Engineer: What surface does the binder cover on the bacterial ribonuclease VapC?

Analyst: A mostly helical face, with exposed hydrophobic side chains, a shallow glycine-bearing stretch and arginines along one edge. All structures and binding effects here are computed, not measured.

Engineer: Here is the target: MRSFFDTNVLAYMFDRDAPAKRSRARELFQAEALAGRAIVSAQVLQEFYVIVTRKFARPLEEQAAAGVATGLASLPVIANDAALVCKGIARSRCMRLSFRDAMIIEAALSGGAKTLFTEDLQHDQVIDGMRLHNPFMT

And the starting binder, a 69-residue minibinder: MSSEEIIEFLEFLRRILAQLAILFEMFMADNPDMDEDTRRYVRRRIRLIRAMLAGLDKLLEEAEEEEKR

Folding the sequences together gives this model.
């Protein structure tokens, strides 16, 4: 029973300007990763590095961000190959989602995730047997 | 202990070590003003943990090959 982490959820673990979300993201990630359920994709790792080095008000130094990304790469990482891209294109058109969001969904499904942790998609929607869950929703 | 049990144990140990490396990275991120000696010490610990993870990956590969024969 795998859980896929969308980029923003992982990035909150290092956002000094959002301490409540940081604490929740860390608790959730540590529990899922220790249980052997946590997965990500190559796209998530790419976006994570950009967010924590360039988008935060108080960004991480590049060496620190690279270290974290290396640590995250020890998880199962879904590759974004051509077959996945084509599935993402079809899903984006079918569901009228941004291409980015469709690619995240397809990567999570490809990895066998039953839960997608994300802030940016509709909470509790079910797509092909996978539940989309915003862990910050009260 | 069966080959399947050994593989499961090594995978669990691998998850523990991977989490420990990330915890050290979180400590670094929470303390951007730490002195250079402390930062260097923590980086050495992370490198050690990563070397242990590489060793576990090799052991897992060997155990899986023996399982297949």
């Amino acid at each position: 029973m795998r859980s896929f982490f969308d980029t923003n959820v992982l990035a909150y673990m290092f956002d000094r300007d959002a301490p409540a979300k940081r604490s929740r993201a860390r608790e959730l990630f540590q529990a899922e990763a220790l249980a052997g359920r946590a997965i990500v994709s190559a796209q998530v790792l790419q976006e994570f590095y950009v967010i924590v080095t360039r988008k935060f008000a108080r960004p991480l130094e590049e060496q620190a961000a690279a270290g974290v990304a290396t640590g995250l790469a020890s998880l199962p990482v879904i590759a974004n190959d051509a077959a996945l891209v084509c599935k993402g294109i079809a899903r984006s058109r079918c569901m009228r989602l941004s291409f980015r969001d469709a690619m995240i969904i397809e990567a999570a499904l490809s990895g066998g995730a039953k839960t997608l942790f994300t802030e940016d998609l509709q909470h509790d929607q079910v797509i092909d047997g996978m539940r989309l869950h915003n862990p910050f929703m009260t | 202990m069966s080959s399947e049990e050994i593989i499961e144990f090594l995978e669990f140990l691998r998850r523990i070590l991977a989490q420990l490396a990330i915890l050290f990275e979180m400590f670094m991120a929470d303390n951007p003003d730490m002195d250079e000696d402390t930062r260097r010490y923590v980086r050495r610990r992370i490198r050690l943990i990563r070397a242990m993870l590489a060793g576990l990956d090799k052991l897992l590969e060997e155990a899986e090959e023996e399982e297949k024969r």

Could you estimate whether Arg14Val, Ala29Arg and Arg43Lys together strengthen, weaken or preserve its binding?

Analyst: They weaken it greatly, by this estimate, leaving no reliable pose. In the starting design, Arg14 hydrogen-bonds to the backbone of target Ser74, Ala29 rests on target Phe14, and Arg43 lies against target Gln63. Valine cannot make that bond, and arginine may crowd the phenylalanine, but neither effect is isolated.

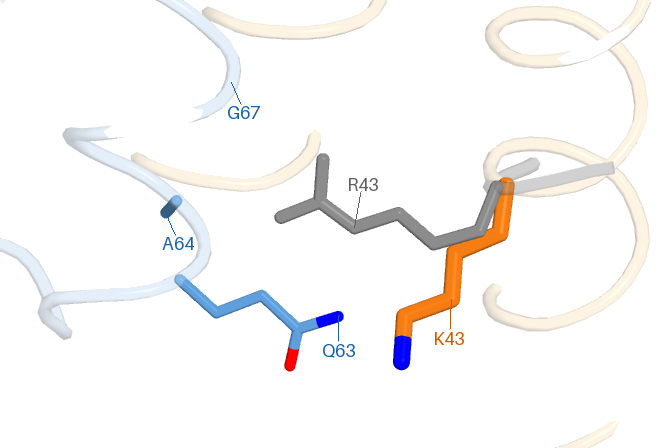
Arg43Lys, laid onto the earlier pose near target Gln63, Ala64 and Gly67, with the old side chain gray, the new one orange and target residues blue. Dashes in these pictures mark polar contacts in a single prediction; the text follows the consensus of the predictions, so the two can differ.

Engineer: Is the Arg15Phe, Ala18Tyr, Asp30Trp candidate worse at binding than the starting design?

Analyst: Yes, predicted to be far worse, with no dependable placement. Binder Asp30 forms salt bridges with target Arg22 and Arg26, and binder Arg15 hydrogen-bonds to the backbone of target Leu34. The aromatic replacements cannot reproduce those pairings, while tyrosine adds bulk where alanine only grazes target Ser74.

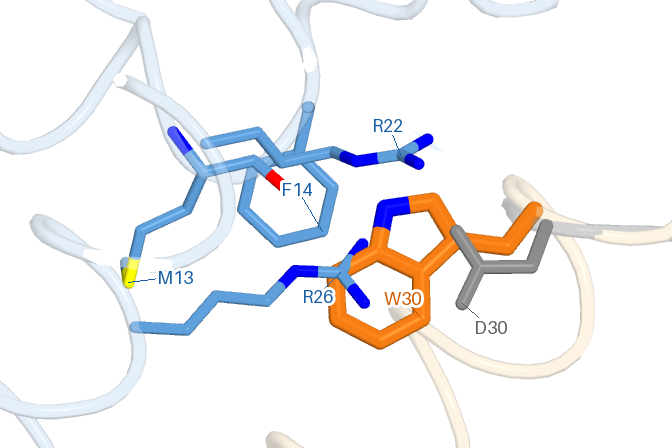
Asp30Trp, laid onto the earlier pose beside target Arg22 and Arg26.

Engineer: What do Arg15Leu, Met26Tyr and Asp30Trp do to affinity?

Analyst: They reduce it sharply in the prediction, and no convincing complex forms. The same polar links are removed. Binder Met26 also normally nestles against target Met13, Phe14 and Arg26, where a tyrosine hydroxyl might be awkward to bury.

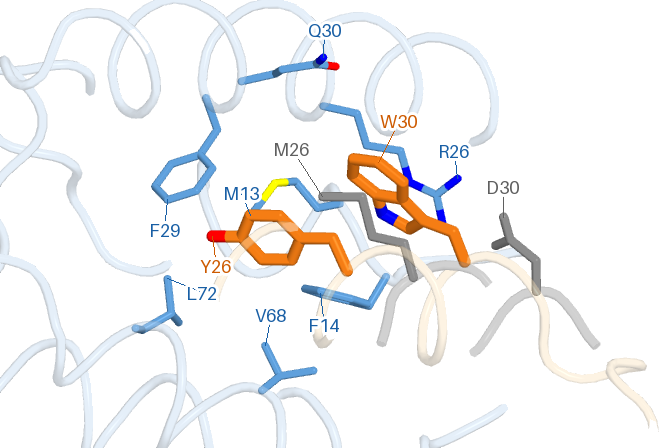
Met26Tyr and Asp30Trp near target Met13, Phe14 and Arg26.

Engineer: Should I expect Arg15Tyr, Ala18Gln and Gln19Trp to boost binding?

Analyst: No, expect a steep decline. Binder Arg15 and Gln19 normally cover target Ala33 through Gly36. Two large rings may not fit that helix end, though without a trustworthy pose this remains an inference.

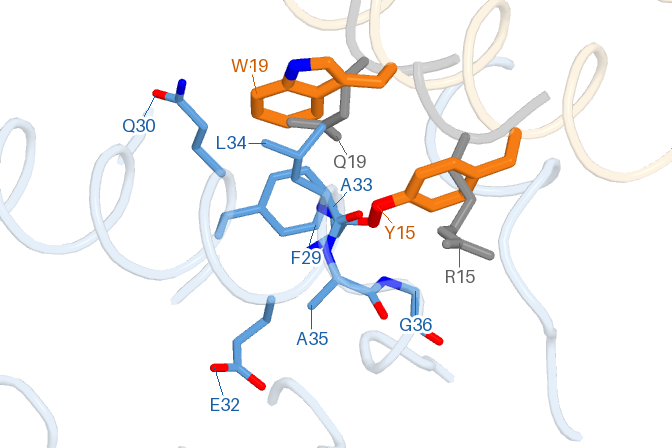
Arg15Tyr and Gln19Trp beside target Ala33, Leu34, Ala35 and Gly36.

Engineer: Are Gln19Lys, Glu25Lys and Met26Phe expected to increase affinity?

Analyst: No; a large decrease is expected, again without a settled pose. Lysines replace side chains lying against target Ala33, Gly67 and Val68. Positive charge may suit those nonpolar spots poorly, and the phenylalanine's own effect cannot be separated. The starting design remains the current lead.

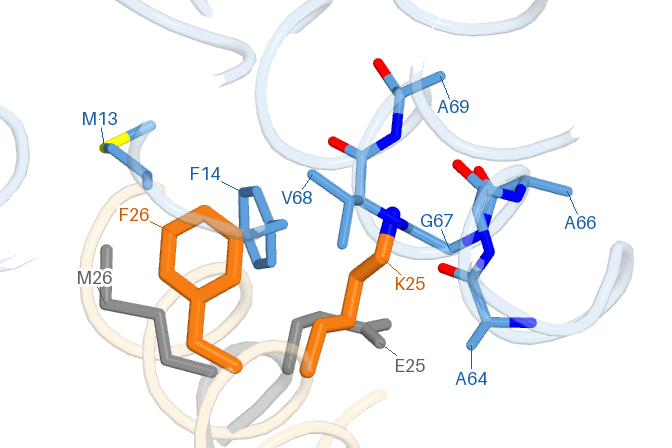
Met26Phe and Glu25Lys, laid onto the earlier pose near target Met13, Phe14, Gly67 and Val68.

Engineer: What is your estimate for Arg15Asn, Gln19Val and Arg43Trp: stronger, weaker or unchanged binding?

Analyst: Stronger, by this estimate, and this becomes the current lead. Binder Asn15 hydrogen-bonds to the backbones of target Ala33 and Leu34, where arginine bonded only to Leu34. Binder Val19 touches both residues, and binder Ile22 now also reaches target Leu72 and Leu75. Smaller side chains may let the helix sit closer. Binder Trp43 has no stable contact in this model.

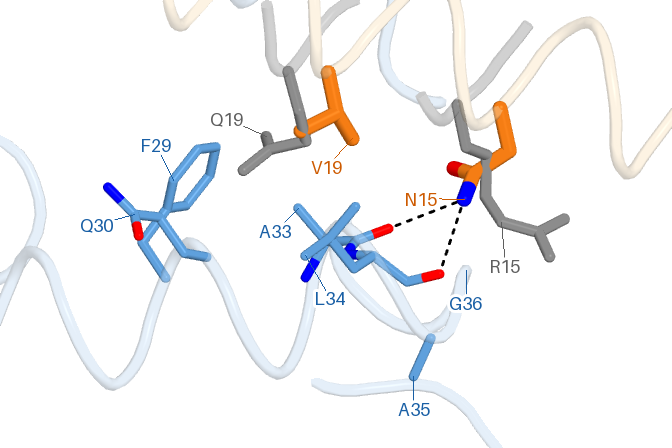
Arg15Asn and Gln19Val beside target Ala33 and Leu34.

Engineer: Is the Ile22Phe, Glu25His, Met26Phe candidate worse at binding than the current lead?

Analyst: No, it is predicted to be better, and all three mutations carry forward. Binder Phe22 sits against target Phe29, Gly71 and Leu72, giving up Leu75. Binder Phe26 keeps target Phe14 and Arg26 and adds Met13 and Gln30. The rings plausibly fill this largely hydrophobic surface better.

Binder His25 adds a hydrogen bond to the backbone of target Gly67, which binder Trp43 now touches, although binder Asn15 loses its bond to target Ala33. Met26Phe also appeared alongside the two lysines, so its context evidently matters.

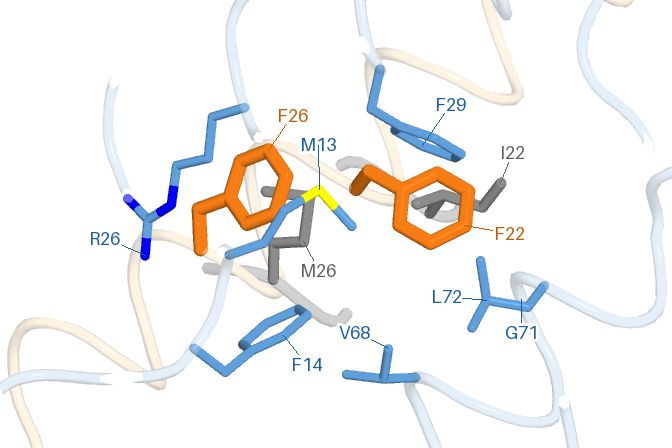
Ile22Phe and Met26Phe among target Met13, Phe14, Phe29 and Leu72.

Engineer: What happens to affinity with Arg14Lys, Arg39Gln and Arg50Pro?

Analyst: The predicted affinity falls a long way. Binder position 14 has no steady contact before or after. Gln39 loses a salt bridge to target Glu61, and Pro50 loses both the hydrogen bond to target Gly67's backbone and the contact with Thr70. Proline may also distort the binder's second helix.

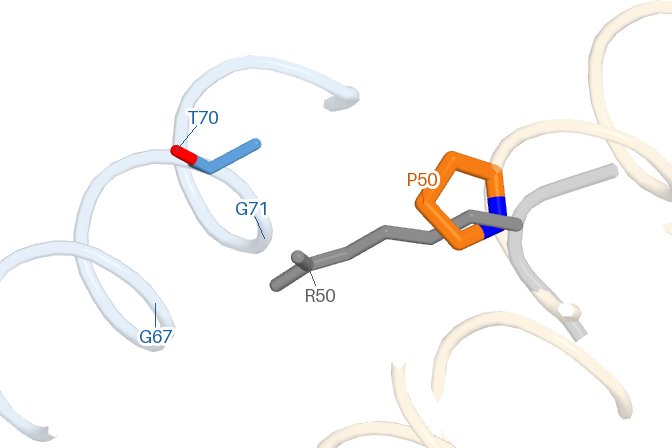
Arg50Pro opposite target Gly67, Thr70 and Gly71.

Engineer: Should I expect a boost from Ile16Thr, Phe26Leu and Asp30Trp?

Analyst: No, expect a severe decline, with no credible docking. Binder Ile16 only brushes target Leu34. Likelier causes are losing the ring against target Met13 and Phe14, and losing the acid that pairs with the target's arginines.

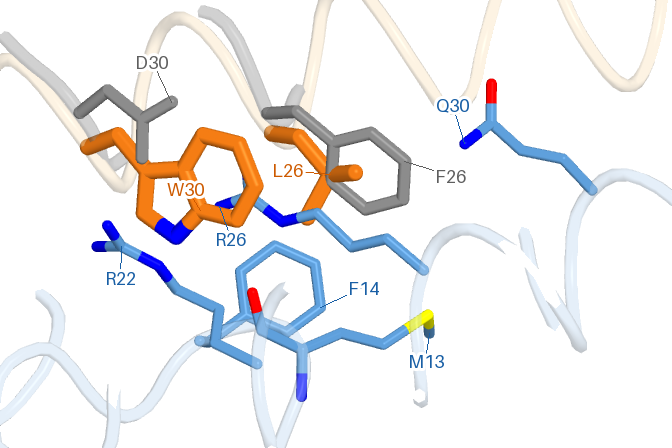
Phe26Leu and Asp30Trp, laid onto the earlier pose near target Met13, Phe14, Arg22 and Arg26.

Engineer: Are Phe26Trp, Ala29Val and Arg50Met expected to raise affinity?

Analyst: No; a decrease is expected. Binder Trp26 trades target Gln30 for Phe29, and binder Val29 adds target Leu60 to its Phe14 contact. Binder Met50 lies on target Thr70 and Gly71 but lacks the bond to Gly67. Broader contact need not mean better fit, and the larger residues at 26 and 29 may crowd the site.

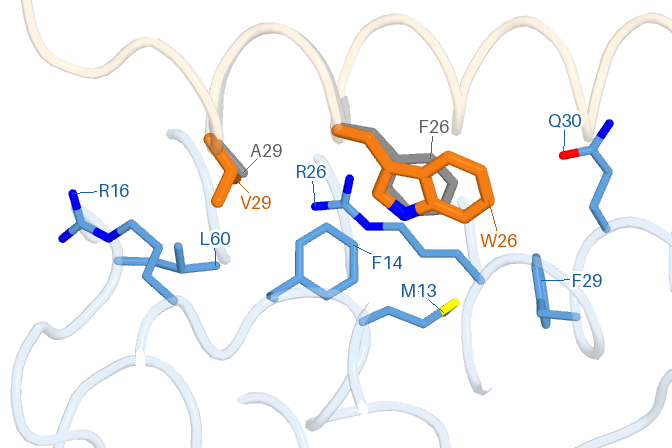
Phe26Trp and Ala29Val near target Phe14, Phe29, Gln30 and Leu60.

Engineer: Would you estimate that Phe22Ile, Phe26Met and Ala29Ser strengthen, weaken or preserve binding?

Analyst: They weaken it, by this estimate. Binder Ile22 and Ser29 keep their predecessors' partners, but Met26 loses target Gln30, and binder Asn15 lets go of target Leu34. Reverting both rings supports the idea that they help, although the serine could contribute.

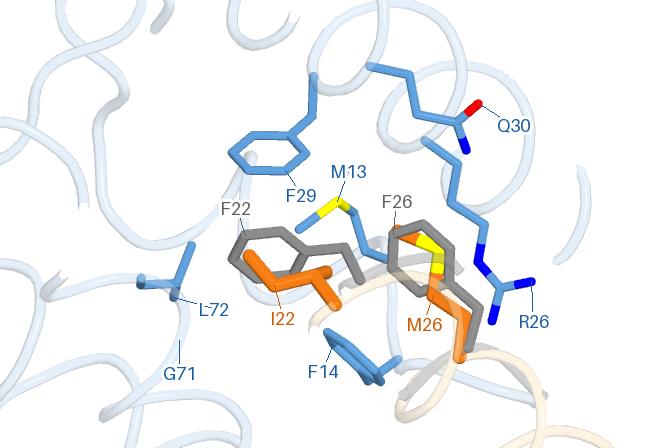
Phe26Met and Phe22Ile near target Met13, Phe14, Phe29 and Leu72.

Engineer: Is the Asn15Ser, Asp30Gly, Arg39Ala, Trp43Phe candidate worse than the current lead?

Analyst: Yes, its predicted binding is much worse, and its position is uncertain. Glycine and alanine remove the salt bridges to target Arg22, Arg26 and Glu61. Serine shortens the side chain bonded to target Leu34, and phenylalanine shrinks the ring covering target Gln63, Ala64 and Gly67. Any of these could matter.

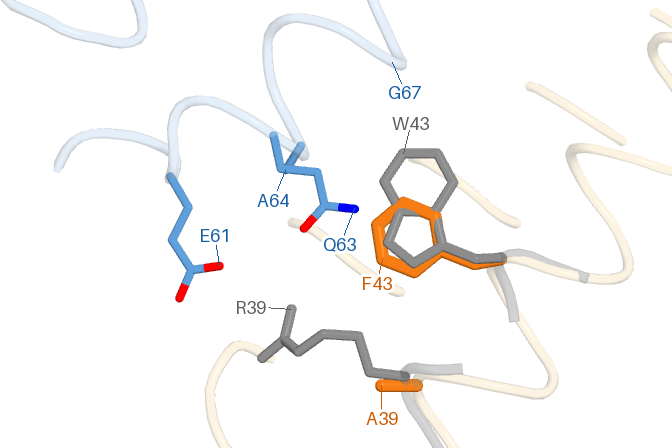
Trp43Phe and Arg39Ala, laid onto the earlier pose near target Glu61, Gln63, Ala64 and Gly67.

Engineer: What do Arg14Gln, Phe22Ser and Arg50Leu do to affinity?

Analyst: They lower it greatly in the prediction. Binder Ser22 keeps target Phe29 and hydrogen-bonds to Gln30, but abandons Gly71 and Leu72. That bond probably cannot repay the lost hydrophobic burial. Binder Leu50 keeps target Thr70 without the Gly67 bond, and binder Gln14 stays unengaged.

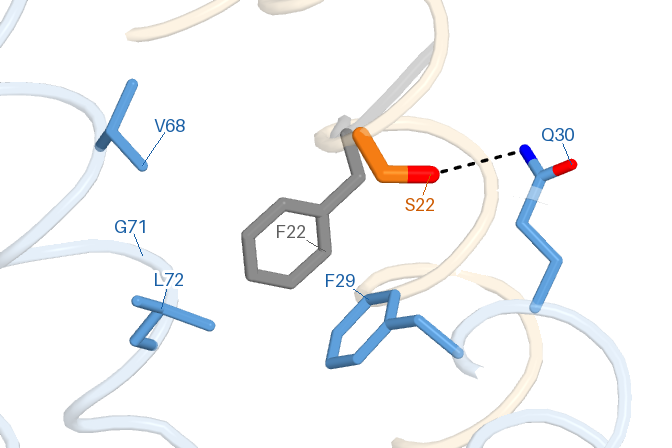
Phe22Ser near target Phe29, Gln30, Gly71 and Leu72.

Engineer: Should I expect His25Phe, Phe26Glu, Arg39Lys and Arg50Tyr to boost binding?

Analyst: No, expect a decline. Binder Glu26 touches only target Arg26, losing Met13, Phe14 and Gln30, which suggests this position needs hydrophobic bulk despite the nearby positive charge. Binder Phe25 gains target Phe14 but loses the Gly67 bond. Binder Lys39 keeps its salt bridge, and Tyr50 bonds to the backbones of target Gly67 and Gly71, without rescuing the candidate.

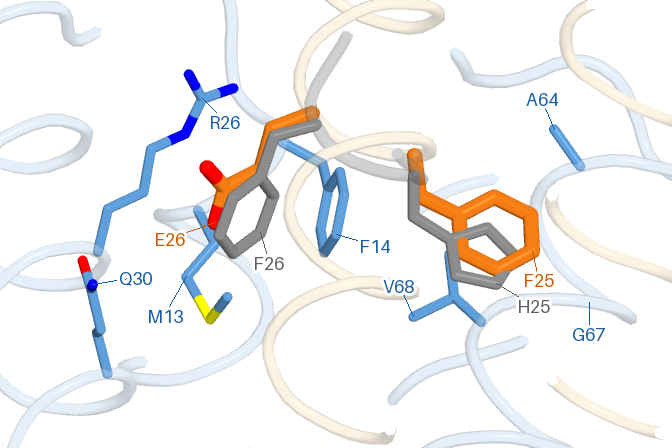
His25Phe and Phe26Glu near target Phe14, Arg26, Gly67 and Val68.

Engineer: Is affinity expected to increase with Phe26Trp, Trp43Tyr and Gly55Ser?

Analyst: No; a large decrease is expected. Binder Trp26 keeps phenylalanine's partners. Binder Tyr43 hydrogen-bonds to target Gln63 but loses Ala64 and Gly67, and binder position 55 stays off the interface. These contacts don't fully explain so large a drop.

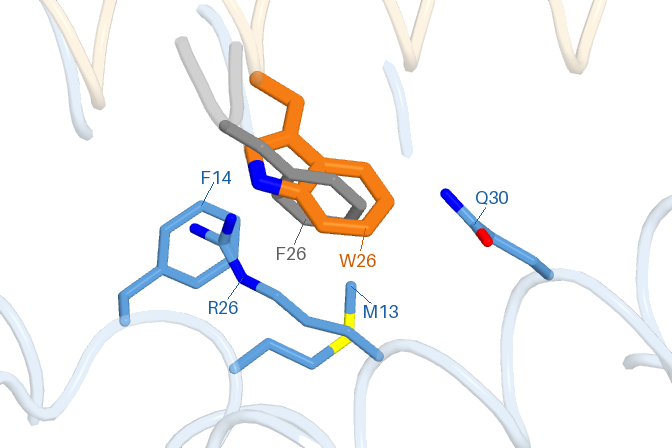
Phe26Trp among target Met13, Phe14, Arg26 and Gln30.

Engineer: By your estimate, do Arg14Lys, Ala18Ile, Leu23Arg and Leu53Ile strengthen, weaken or preserve binding?

Analyst: They are predicted to strengthen it, making this the current lead. Binder Ile18 reaches target Ser74 and Leu75, where alanine had no steady contact. Binder Arg23 hydrogen-bonds to target Gln30, which leucine merely skimmed, and binder Phe22 gains target Val68. Binder Lys14 and Ile53 only graze target Ser74, so positions 18 and 23 are the likelier contributors.

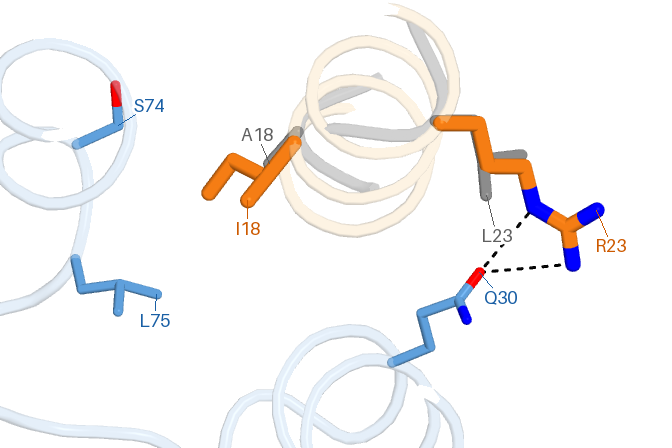
Ala18Ile and Leu23Arg beside target Gln30, Ser74 and Leu75.

Engineer: Is the Glu8Lys, Ala21Val, Ala29Asn candidate worse at binding than the current lead?

Analyst: No, they are predicted to be comparable, so the lead stays. Binder positions 8 and 21 have no steady contacts. Binder Asn29 still rests on target Phe14 and adds hydrogen bonds to its backbone and to target Arg26. Those may only offset the cost of shedding water.

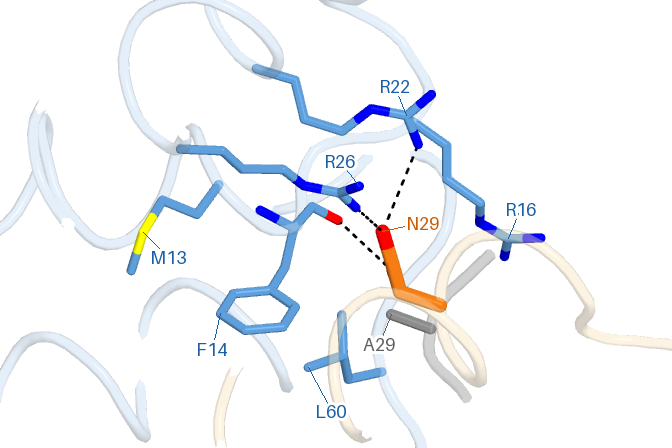
Ala29Asn near target Phe14 and Arg26.

Engineer: What do Glu8Lys, Arg50Met and Arg69Ser do to affinity?

Analyst: They leave the predicted affinity about the same, and are not kept. Binder positions 8 and 69 stay clear of the target. Binder Met50 keeps target Thr70 and exchanges the Gly67 bond and contact for Gly71. That bond therefore seems dispensable, pointing to Phe26Trp or Ala29Val as the problem in the earlier Arg50Met candidate.

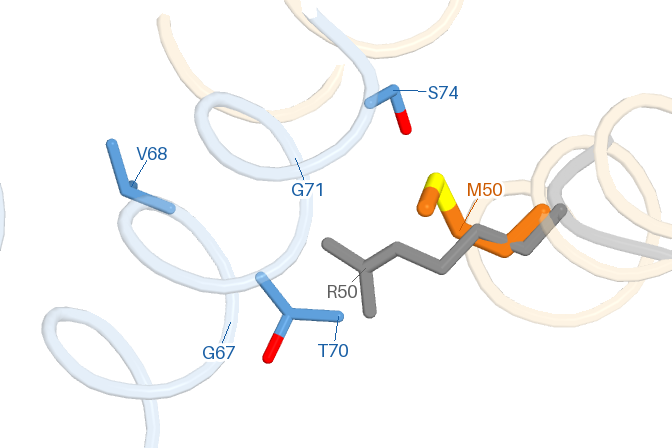
Arg50Met opposite target Gly67, Thr70 and Gly71.

Engineer: Should I expect Phe22Ser, Ala29Glu, Pro32Ile and Arg47Met to boost binding?

Analyst: No, expect a heavy decline, with no reliable pose. Serine removes the ring lying against target Phe29, Val68, Gly71 and Leu72, while glutamate puts charge beside target Phe14. Binder Pro32 and Arg47 had little or no contact. Both Phe22Ser candidates fare badly, though neither isolates it.

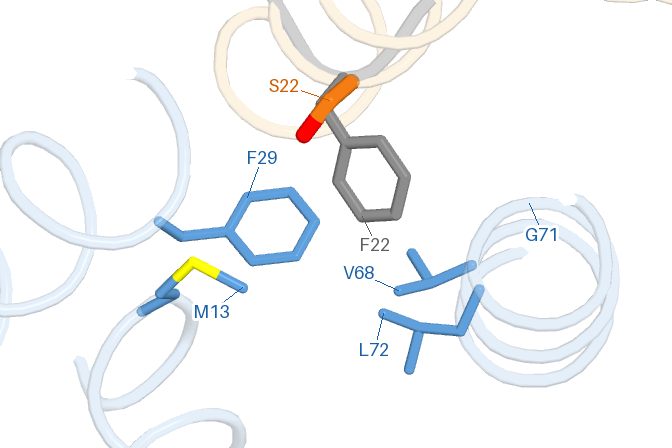
Phe22Ser, laid onto the earlier pose near target Phe29, Val68, Gly71 and Leu72.

Engineer: Which design comes out best overall?

Analyst: The lead that gained Arg14Lys, Ala18Ile, Leu23Arg and Leu53Ile, on top of Arg15Asn, Gln19Val, Arg43Trp, Ile22Phe, Glu25His and Met26Phe. It is predicted to bind far better than the start, with a confidently modelled interface.

Its sequence is: MSSEEIIEFLEFLKNILIVLAFRFHFFMADNPDMDEDTRRYVWRRIRLIRAMIAGLDKLLEEAEEEEKR

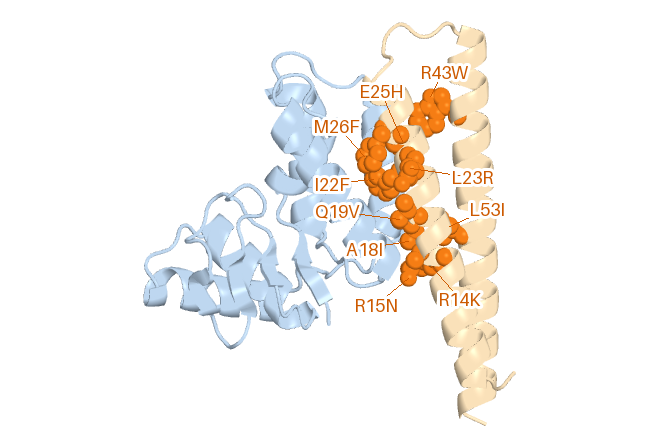
The whole final complex, with the target pale blue, the binder pale orange and side chains that differ from the start as orange spheres.

Engineer: So what does this target want from a binder?

Analyst: The predictions favor a hydrophobic center on the binder's first helix: Phe22 against target Phe29, Val68 and Leu72, and Phe26 against target Met13 and Phe14. Binder Ile18 and Val19 extend it to target Leu75 and Leu34, while His25 and Trp43 cover the shallow stretch around target Gly67.

Around that center, they favor binder Asn15 bonding to the backbone of target Leu34, binder Arg23 bonding to target Gln30, and binder Asp30 pairing with target Arg22 and Arg26. Binder position 29 tolerates alanine or asparagine, and position 50 arginine or methionine.

On the binder, they argue against serine at 22, glutamate or tryptophan at 26, large rings at 15, charge at 29, proline at 50 and losing the acid at 30. Because every candidate combines mutations, each of these preferences is an inference.